Q: The target is a nucleoid-associated protein: MTVQDYLLKFRKINSLESLEKLFDHLNYTLSDNQDIINMYRAADHRRAELVSGGRLFNVGEVPKSVWRYVV

The starting antibody Fv, numbered sequentially along each chain, is: VH: EVQLVQSGAEVKKPGESLKISCKGSGYDFSSSFIGWVRQMPGKGLEWMGMIYVPGGATRYSPSFQGQVTISADKSITTAYLQWSSLKASDTAMYYCARIYDEGGDLRYDPWGQGTLVTVSS VL: DIVMTQTPLSSPVTLGQPASISCRSSQSLLSSNGNTYLSWLQQRPGQPPRLLIYKVSNRFSGVPDRFSGSGAGTDFTLKISRVEAEDVGVYYCMQDNIGPLTFGGGTKVEIK

This is the structural model for those sequences.
């Protein structure tokens, strides 16, 4: 699965609490290394969206200023 | 030039805490992973885990889960490997490596110079 | 975990002669996307590892063309066509198809 594929999965979630539960599940169950890497990128992208009041960004287009709010 | 520069050698006693560092330069530190690899004296390489620097998400090899903490500070372009209580069996060389995606393929380059940790009573 | 087995453990070679290193995985390194995620690393004496080859046969930037990789599935080979003094060191295969990443036990190349 690509970064975009995982991002669409994470975009069904609208809270950081629920996002972290899905992330923890995927992190436990995924074994394909490319899927793990792409999932990590998508999860962080969605964290950035959620801390920006739910604003959507294209992959690779999260502003640098937003990343300071992602823990 | 893309570089990872690690903190200096450490001599510690069992039960002590330790945090070693890996400072990146010459690239966008916030856009990559940092991996950690152990090499015990006279032995091969062992994968410890990694951190995705932008958001700080970590994944550990099962053998190292709960044994170490991987972290990063984006503001000073530095990743860390940390023990709360060292054991004599933690005596090893520790390498950091940048992991980045190019065309859908991961690259493990560069590697830091290594940090020798010696734990003895 | 995928077990990576390297042979030989040591490969003493006369300067200018070829060297061949075998790596076998306990399961296929062929991904569903058609790529095979097998890399080779070089560790010169007293130095960190360095990437030589990725995806079986692709030389990393700055790696001389005397290094070549081949193989498929579970059986892979690193060849050095003419060993030079600077090629002394330990060579590791590495898989990053299935986490956790695992390495072969290493092959020491030395000049006899």
């Amino acid at each position: 699965m690509t970064v975009q594929d995982y991002l669409l999965k994470f975009r069904k979630i609208n809270s950081l609490e629920s996002l972290e539960k899905l992330f923890d599940h995927l992190n436990y169950t995924l074994s394909d290394n490319q899927d793990i890497i792409n999932m990590y990128r998508a999860a962080d992208h969605r964290r950035a969206e959620l801390v920006s009041g739910g604003r959507l960004f294209n992959v690779g287009e999260v502003p640098k200023s937003v990343w300071r709010y992602v823990v | 030039e893309v570089q990872l520069v690690q903190s200096g050698a450490e001599v510690k006693k069992p039960g002590e805490s330790l945090k070693i560092s890996c400072k990146g330069s010459g690239y966008d530190f916030s856009s990559s992973f940092i991996g950690w690899v152990r090499q015990m004296p006279g032995k091969g390489l062992e994968w410890m885990g990694m951190i995705y620097v932008p958001g700080g998400a970590t994944r550990y090899s099962p053998s190292f889960q709960g044994q170490v903490t991987i972290s990063a500070d984006k503001s000073i372009t530095t990743a860390y490997l940390q023990w709360s209580s060292l054991k004599a069996s933690d005596t090893a060389m520790y390498y950091c490596a940048r992991i980045y995606d190019e065309g859908g393929d991961l690259r493990y380059d560069p590697w830091g110079q290594g940090t020798l940790v010696t734990v003895s009573s | 975990d995928i077990v990576m087995t390297q042979t030989p453990l040591s490969s003493p070679v006369t300067l200018g002669q070829p060297a061949s290193i075998s790596c076998r995985s306990s399961q296929s390194l062929l991904s569903s996307n058609g790529n095979t995620y097998l890399s080779w690393l070089q560790q010169r004496p007293g130095q960190p590892p360095r990437l030589l080859i990725y995806k079986v046969s692709n030389r990393f930037s700055g790696v001389p063309d005397r290094f070549s990789g081949s193989g498929a599935g579970t059986d892979f080979t690193l060849k050095i066509s003419r060993v030079e003094a600077e090629d002394v060191g330990v060579y590791y295969c590495m898989q990053d198809n299935i986490g956790p990443l695992t390495f072969g036990g290493g092959t020491k190349v030395e000049i006899k």

All structures and binding effects here are computed, not measured.

The first trial is VH A57I/VL Y37H. VH Ala57 rests against target Phe23 and Tyr40, and VL Tyr37 against target Gln34. Does the variant retain, exceed or fall short of the start's predicted binding?

A: It retains it, and the start remains the running best. VH Ile57 meets the same aromatic rings, while VL His37 only grazes target Gln34. The aromatic patch seems to have room for a larger side chain.

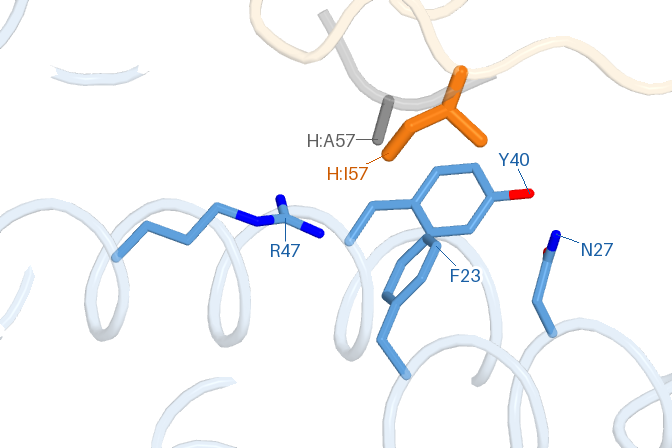
VH A57I is shown with target Phe23, Asn27, Tyr40 and Arg47 (old side chain gray, new orange, target blue). Each close-up shows one of several predicted models, with close polar atoms joined by dashes; the text follows the consensus of the predictions, so the two can differ.

Q: VH Pro54 grazes target Asp44. VH Arg59 hydrogen-bonds to the target's Asn27 side chain and Asn27 and Leu30 backbone, and lies against Ile36. What is the net effect of VH P54H/R59F?

A: A large predicted loss in binding. No reliable pose emerges, but phenylalanine cannot supply arginine's hydrogen bonds, which may contribute.

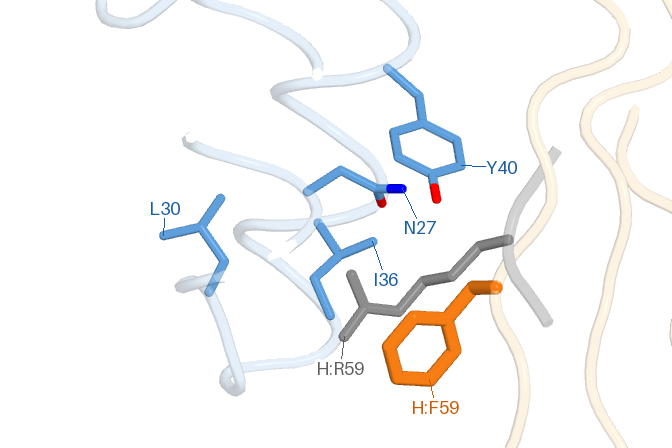
VH R59F is shown with target Asn27, Leu30, Ile36 and Tyr40.

Q: VL Asp96 makes a backbone hydrogen bond to target Asn33. Is VL D96Q favourable or unfavourable?

A: Neither; it is predicted to be neutral. Glutamine keeps the bond, as expected of a contact made through the main chain.

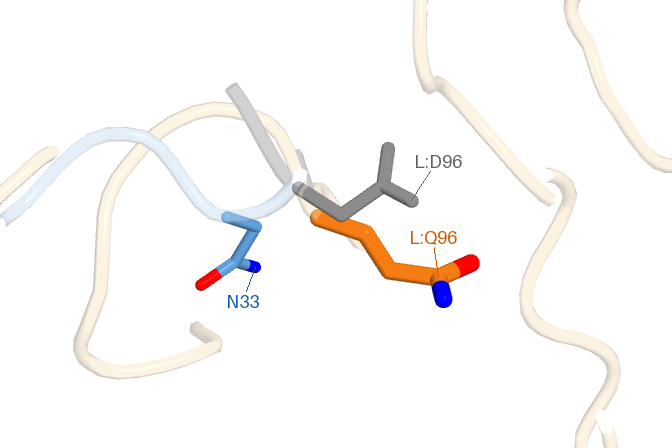
VL D96Q is shown with target Asn33.

Q: The VH Gly55 backbone bonds to target Asp44, and VH Asp101 forms a salt bridge with target Arg41. Is VH G55S/D101S bad news?

A: Yes, predicted binding suffers. The new contacts are uncertain. Losing the salt bridge is a plausible cause, though neither substitution is isolated.

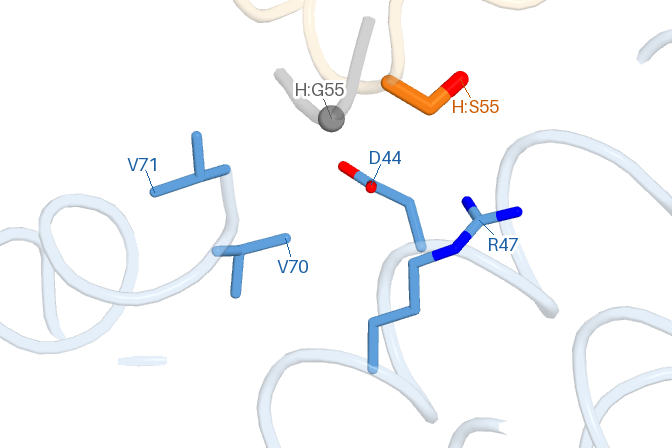
VH G55S is shown with target Asp44, Arg47, Val70 and Val71.

Q: Is binding gained or reduced with VH R59F alone, replacing the arginine that reaches target Asn27, Leu30 and Ile36?

A: Greatly reduced, in the prediction. There is again no dependable pose, but this substitution is enough for the loss, probably because a nonpolar ring cannot replace arginine's hydrogen-bond donors.

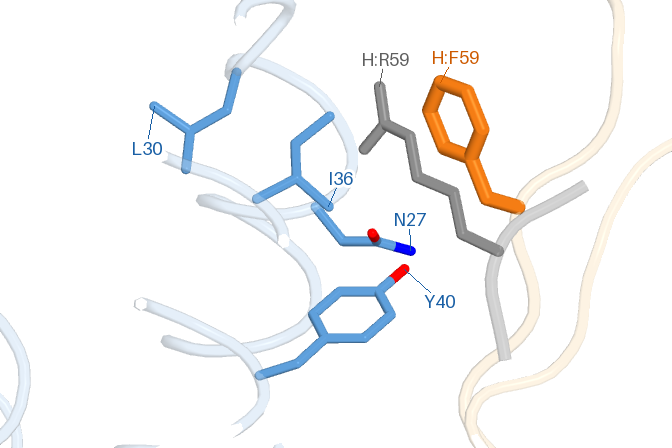
VH R59F appears beside target Asn27, Leu30, Ile36 and Tyr40.

Q: The VH Thr58 backbone bonds to target Tyr40, and VL Tyr37 touches target Gln34. Would VH T58L/VL Y37F be a gain or a loss?

A: A predicted loss. Both substitutions remove a hydroxyl, but without a trustworthy pose the cause stays open.

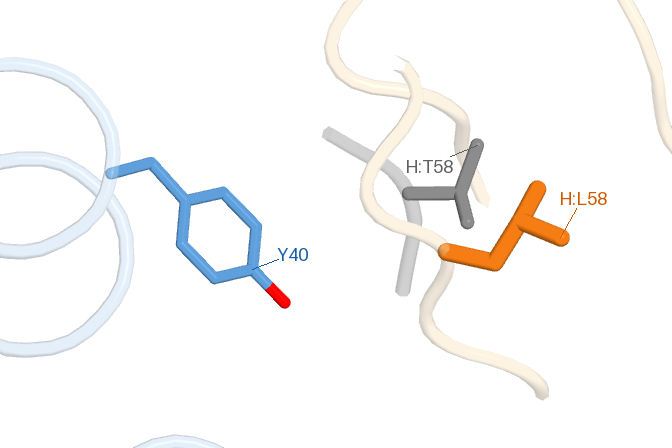
VH T58L is shown with target Tyr40.

Q: VL D96L replaces the aspartate whose backbone bonds to target Asn33. Does it retain, exceed or fall short of the running best's binding?

A: It is predicted to exceed it and becomes the running best. The backbone bond persists while contacts shift elsewhere: VH Ser31 and Phe33 gain target Arg41, and VH Gly55 loses its bond to target Asp44. Leucine may help indirectly, by changing how the loops sit.

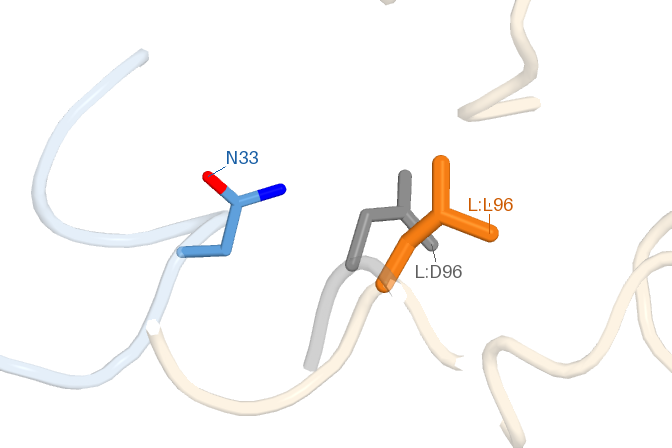
VL D96L is shown with target Asn33.

Q: VL Ser31 only brushes target Asp32. What is the net effect of VL S31K?

A: No net effect is predicted, so it is not kept. VL Lys31 forms a salt bridge with target Asp32, but the cost of stripping water from both charges may cancel the benefit.

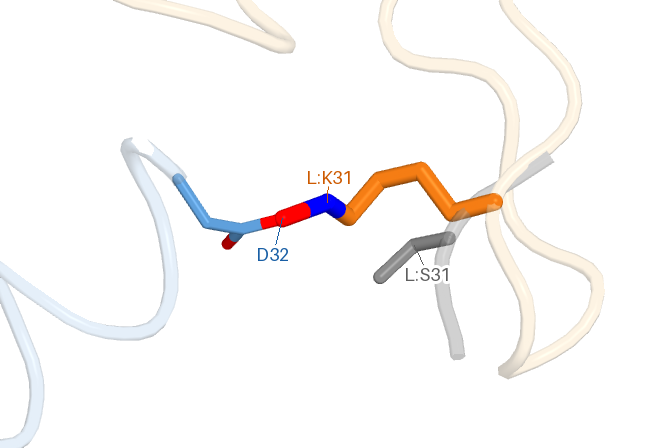
VL S31K is shown with target Asp32.

Q: VH Asp101 now touches target Ile37 as well as pairing with Arg41, and the VL Leu96 backbone bonds to target Asn33. Is VH D101P/VL L96T favourable or unfavourable?

A: Unfavourable, as modelled. The contacts with target Ile37 and Asn33 survive, but the salt bridge goes. That loss, the removal of the helpful leucine, or both could be responsible.

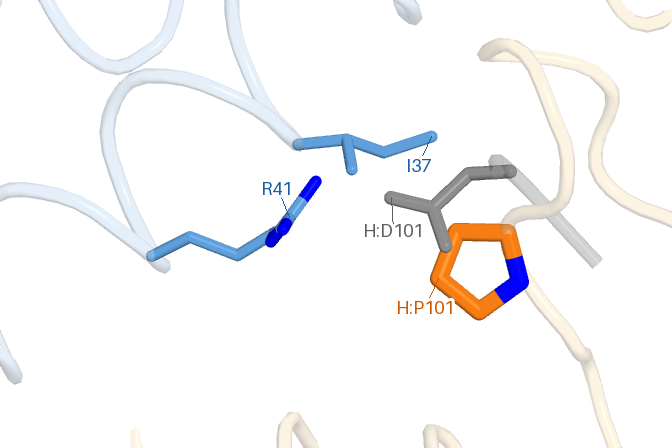
VH D101P is shown with target Ile37 and Arg41.

Q: VH Gly55 now just skims target Asp44, as VH Leu106 does target Asn33, Gln34 and Ile37. Is VH G55S/L106R bad news?

A: Yes, predicted binding suffers badly. VH Ser55 grazes target Asp44 and Arg47, while VH Arg106 presses against target Asn33 and Ile37 and bonds to Gln34. VL Tyr37 loses its own bond to that glutamine. Crowding a charge against a nonpolar side chain may cost more than the new contacts return.

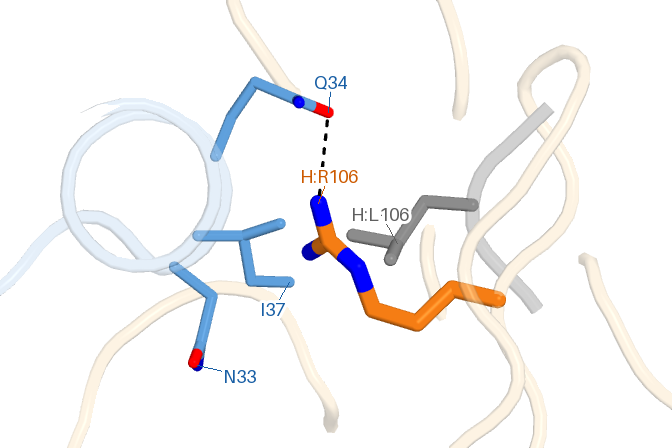
VH L106R is shown with target Asn33, Gln34 and Ile37.

Q: VH Gly55 and VL Ser31 hardly reach target Asp44 and Asp32, respectively. Is binding gained or reduced with VH G55S/VL S31H?

A: Gained, by a large predicted margin, and both substitutions are carried forward. VL His31 hydrogen-bonds to target Asp32 and lies against it and Gln34. VH Ser55 makes only glancing contact, though the nearby VH Thr58 backbone gains a bond to target Asn27. The histidine's fit is a plausible explanation, but this trial cannot divide the credit.

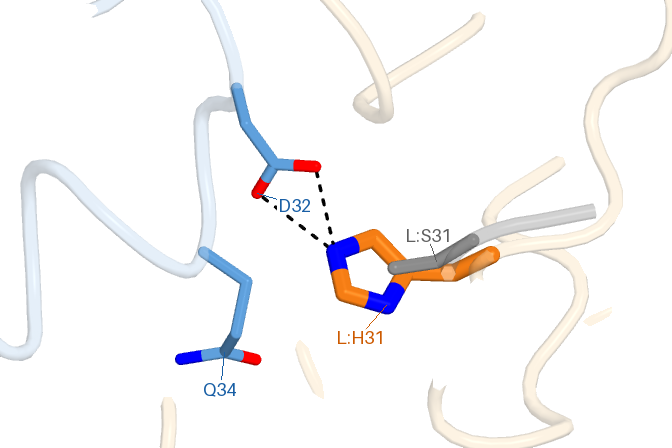
VL S31H is shown with target Asp32 and Gln34.

Q: VH Pro54 has only marginal contact with target Asp44. Would VH P54A be a gain or a loss?

A: Neither one, by the prediction, so proline stays. Alanine is just as peripheral, suggesting that the ring is not essential here.

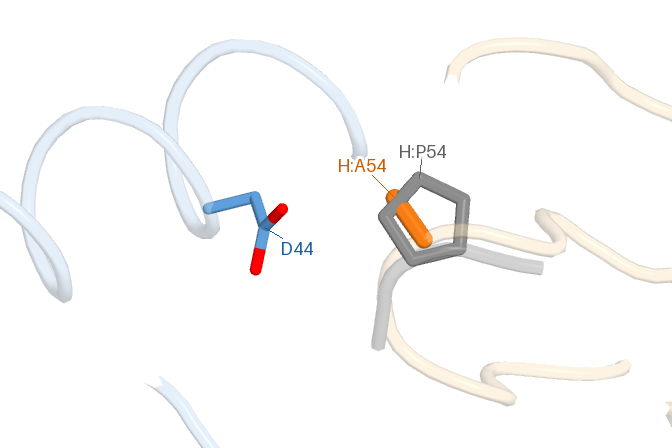
VH P54A is shown with target Asp44.

Q: VH Ser55 brushes target Asp44 and Arg47, while VL His31 engages target Asp32 and Gln34. Does VH S55D/VL H31S retain, exceed or fall short of the running best's binding?

A: It is predicted to fall short. VH Asp55 forms a salt bridge with target Arg47 but sits close to the negatively charged Asp44. VL Ser31 gives up the histidine's hydrogen bond and packing. Either change could hurt.

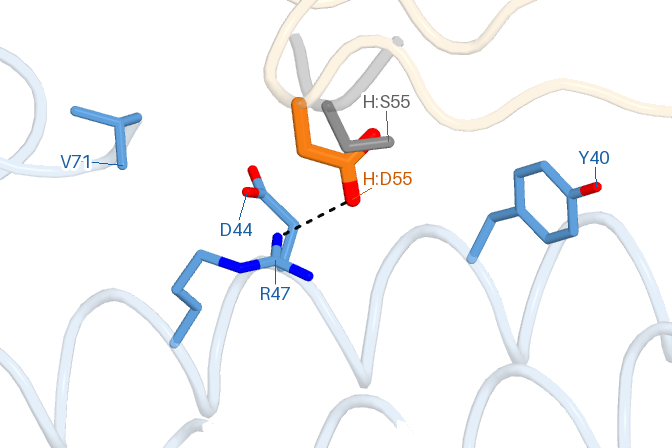
VH S55D is shown with target Tyr40, Asp44, Arg47 and Val71.

Q: VL Leu96 and Asn97 both bond through their backbones to target Asn33. What is the net effect of VL L96D/N97L?

A: A large net loss in computed binding. Both bonds remain, but VH Phe33 and Tyr52 lose their packing against target Arg41. Undoing the earlier leucine substitution probably contributes, and the share due to VL Leu97 is unknown.

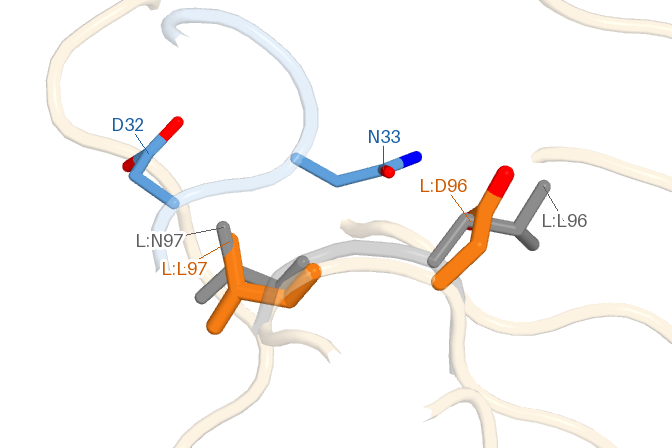
VL L96D/N97L is shown with target Asp32 and Asn33.

Q: VH Ser55 lies at the fringe of target Asp44 and Arg47. Is VH S55E favourable or unfavourable?

A: Strongly unfavourable in the prediction. VH Glu55 pairs with target Arg47 but also approaches target Glu20. As may be true of aspartate here, repulsion from a neighbouring acid seems to outweigh the salt bridge.

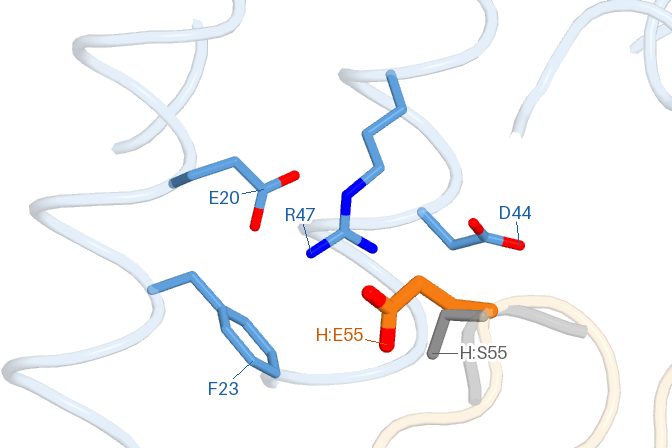
VH S55E is shown with target Glu20, Phe23, Asp44 and Arg47.

Q: VL Asn33 grazes target Gln34, and VL Gly99 bonds to target Ser31, backbone to backbone. Is VL N33S/G99L bad news?

A: No, good news: predicted binding rises, and both substitutions join the running best. VL Ser33 has no stable target contact. VL Leu99 keeps the backbone bond and settles against target Asn33 and Ile36. That added packing may explain the gain, though neither substitution is tried alone.

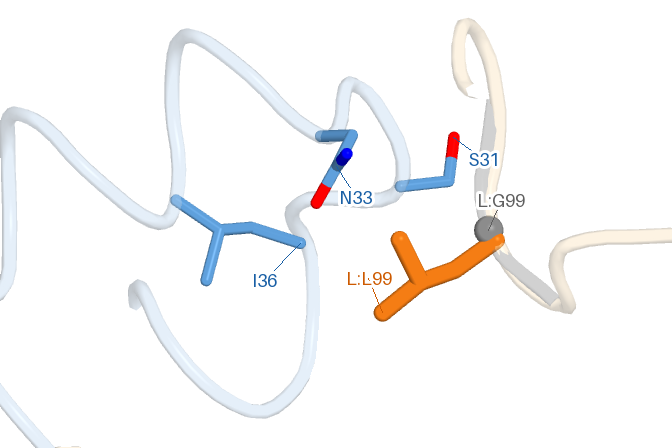
VL G99L is shown with target Ser31, Asn33 and Ile36.

Q: VH Tyr52 lies across target Tyr40, Arg41 and Asp44, and VL His31 holds target Asp32 and Gln34. Is binding gained or reduced with VH Y52Q/VL H31Y?

A: Reduced, as modelled. VH Gln52 contacts only target Tyr40, adding a bond to its backbone, and VL Tyr31 scarcely reaches target Asp32. Both positions cover less of the target, so both may contribute.

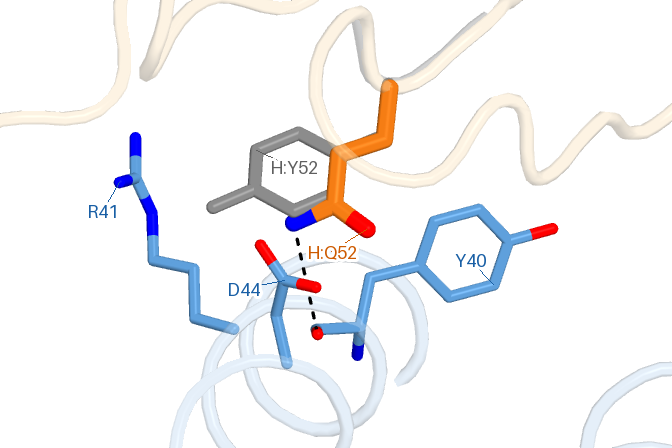
VH Y52Q is shown with target Tyr40, Arg41 and Asp44.

Q: Which design is best overall?

A: The one carrying VH G55S and VL S31H/N33S/D96L/G99L. It is predicted to bind far better than the start, with a confidently modelled interface. Its sequence is: VH: EVQLVQSGAEVKKPGESLKISCKGSGYDFSSSFIGWVRQMPGKGLEWMGMIYVPSGATRYSPSFQGQVTISADKSITTAYLQWSSLKASDTAMYYCARIYDEGGDLRYDPWGQGTLVTVSS VL: DIVMTQTPLSSPVTLGQPASISCRSSQSLLHSSGNTYLSWLQQRPGQPPRLLIYKVSNRFSGVPDRFSGSGAGTDFTLKISRVEAEDVGVYYCMQLNILPLTFGGGTKVEIK

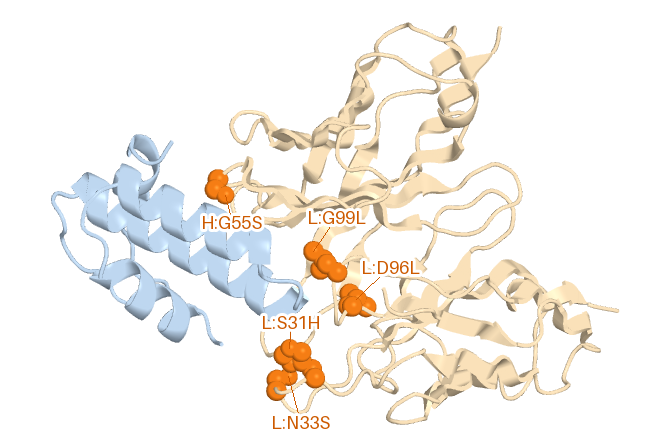
The final complex shows the target in pale blue and the binder in pale orange, with side chains that differ from the start as orange spheres.

Q: What does this target want from a binder?

A: The predictions favour aromatic cover over the target's helical Ile37, Tyr40 and Arg41, supplied by VH Phe33 and Tyr52, with an acid at VH 101 facing that arginine. They also favour arginine at VH 59, donating hydrogen bonds to the target backbone at Asn27 and Leu30. Of these binder residues, only VH Arg59 is tested by a single substitution.

Along target Ser31 to Gln34, they favour backbone hydrogen bonds from VL 96, 97 and 99, with leucine at VL 96. The best design also has histidine at VL 31 against target Asp32, leucine at VL 99 against target Ile36, and a small, neutral serine at VH 55, each introduced as part of a pair.

They disfavour phenylalanine at VH 59 and glutamate at VH 55 and, less certainly, aspartate at VH 55 and arginine at VH 106. A new salt bridge is not enough: no variant that adds one improves predicted binding, so the charges around a potential partner need checking too.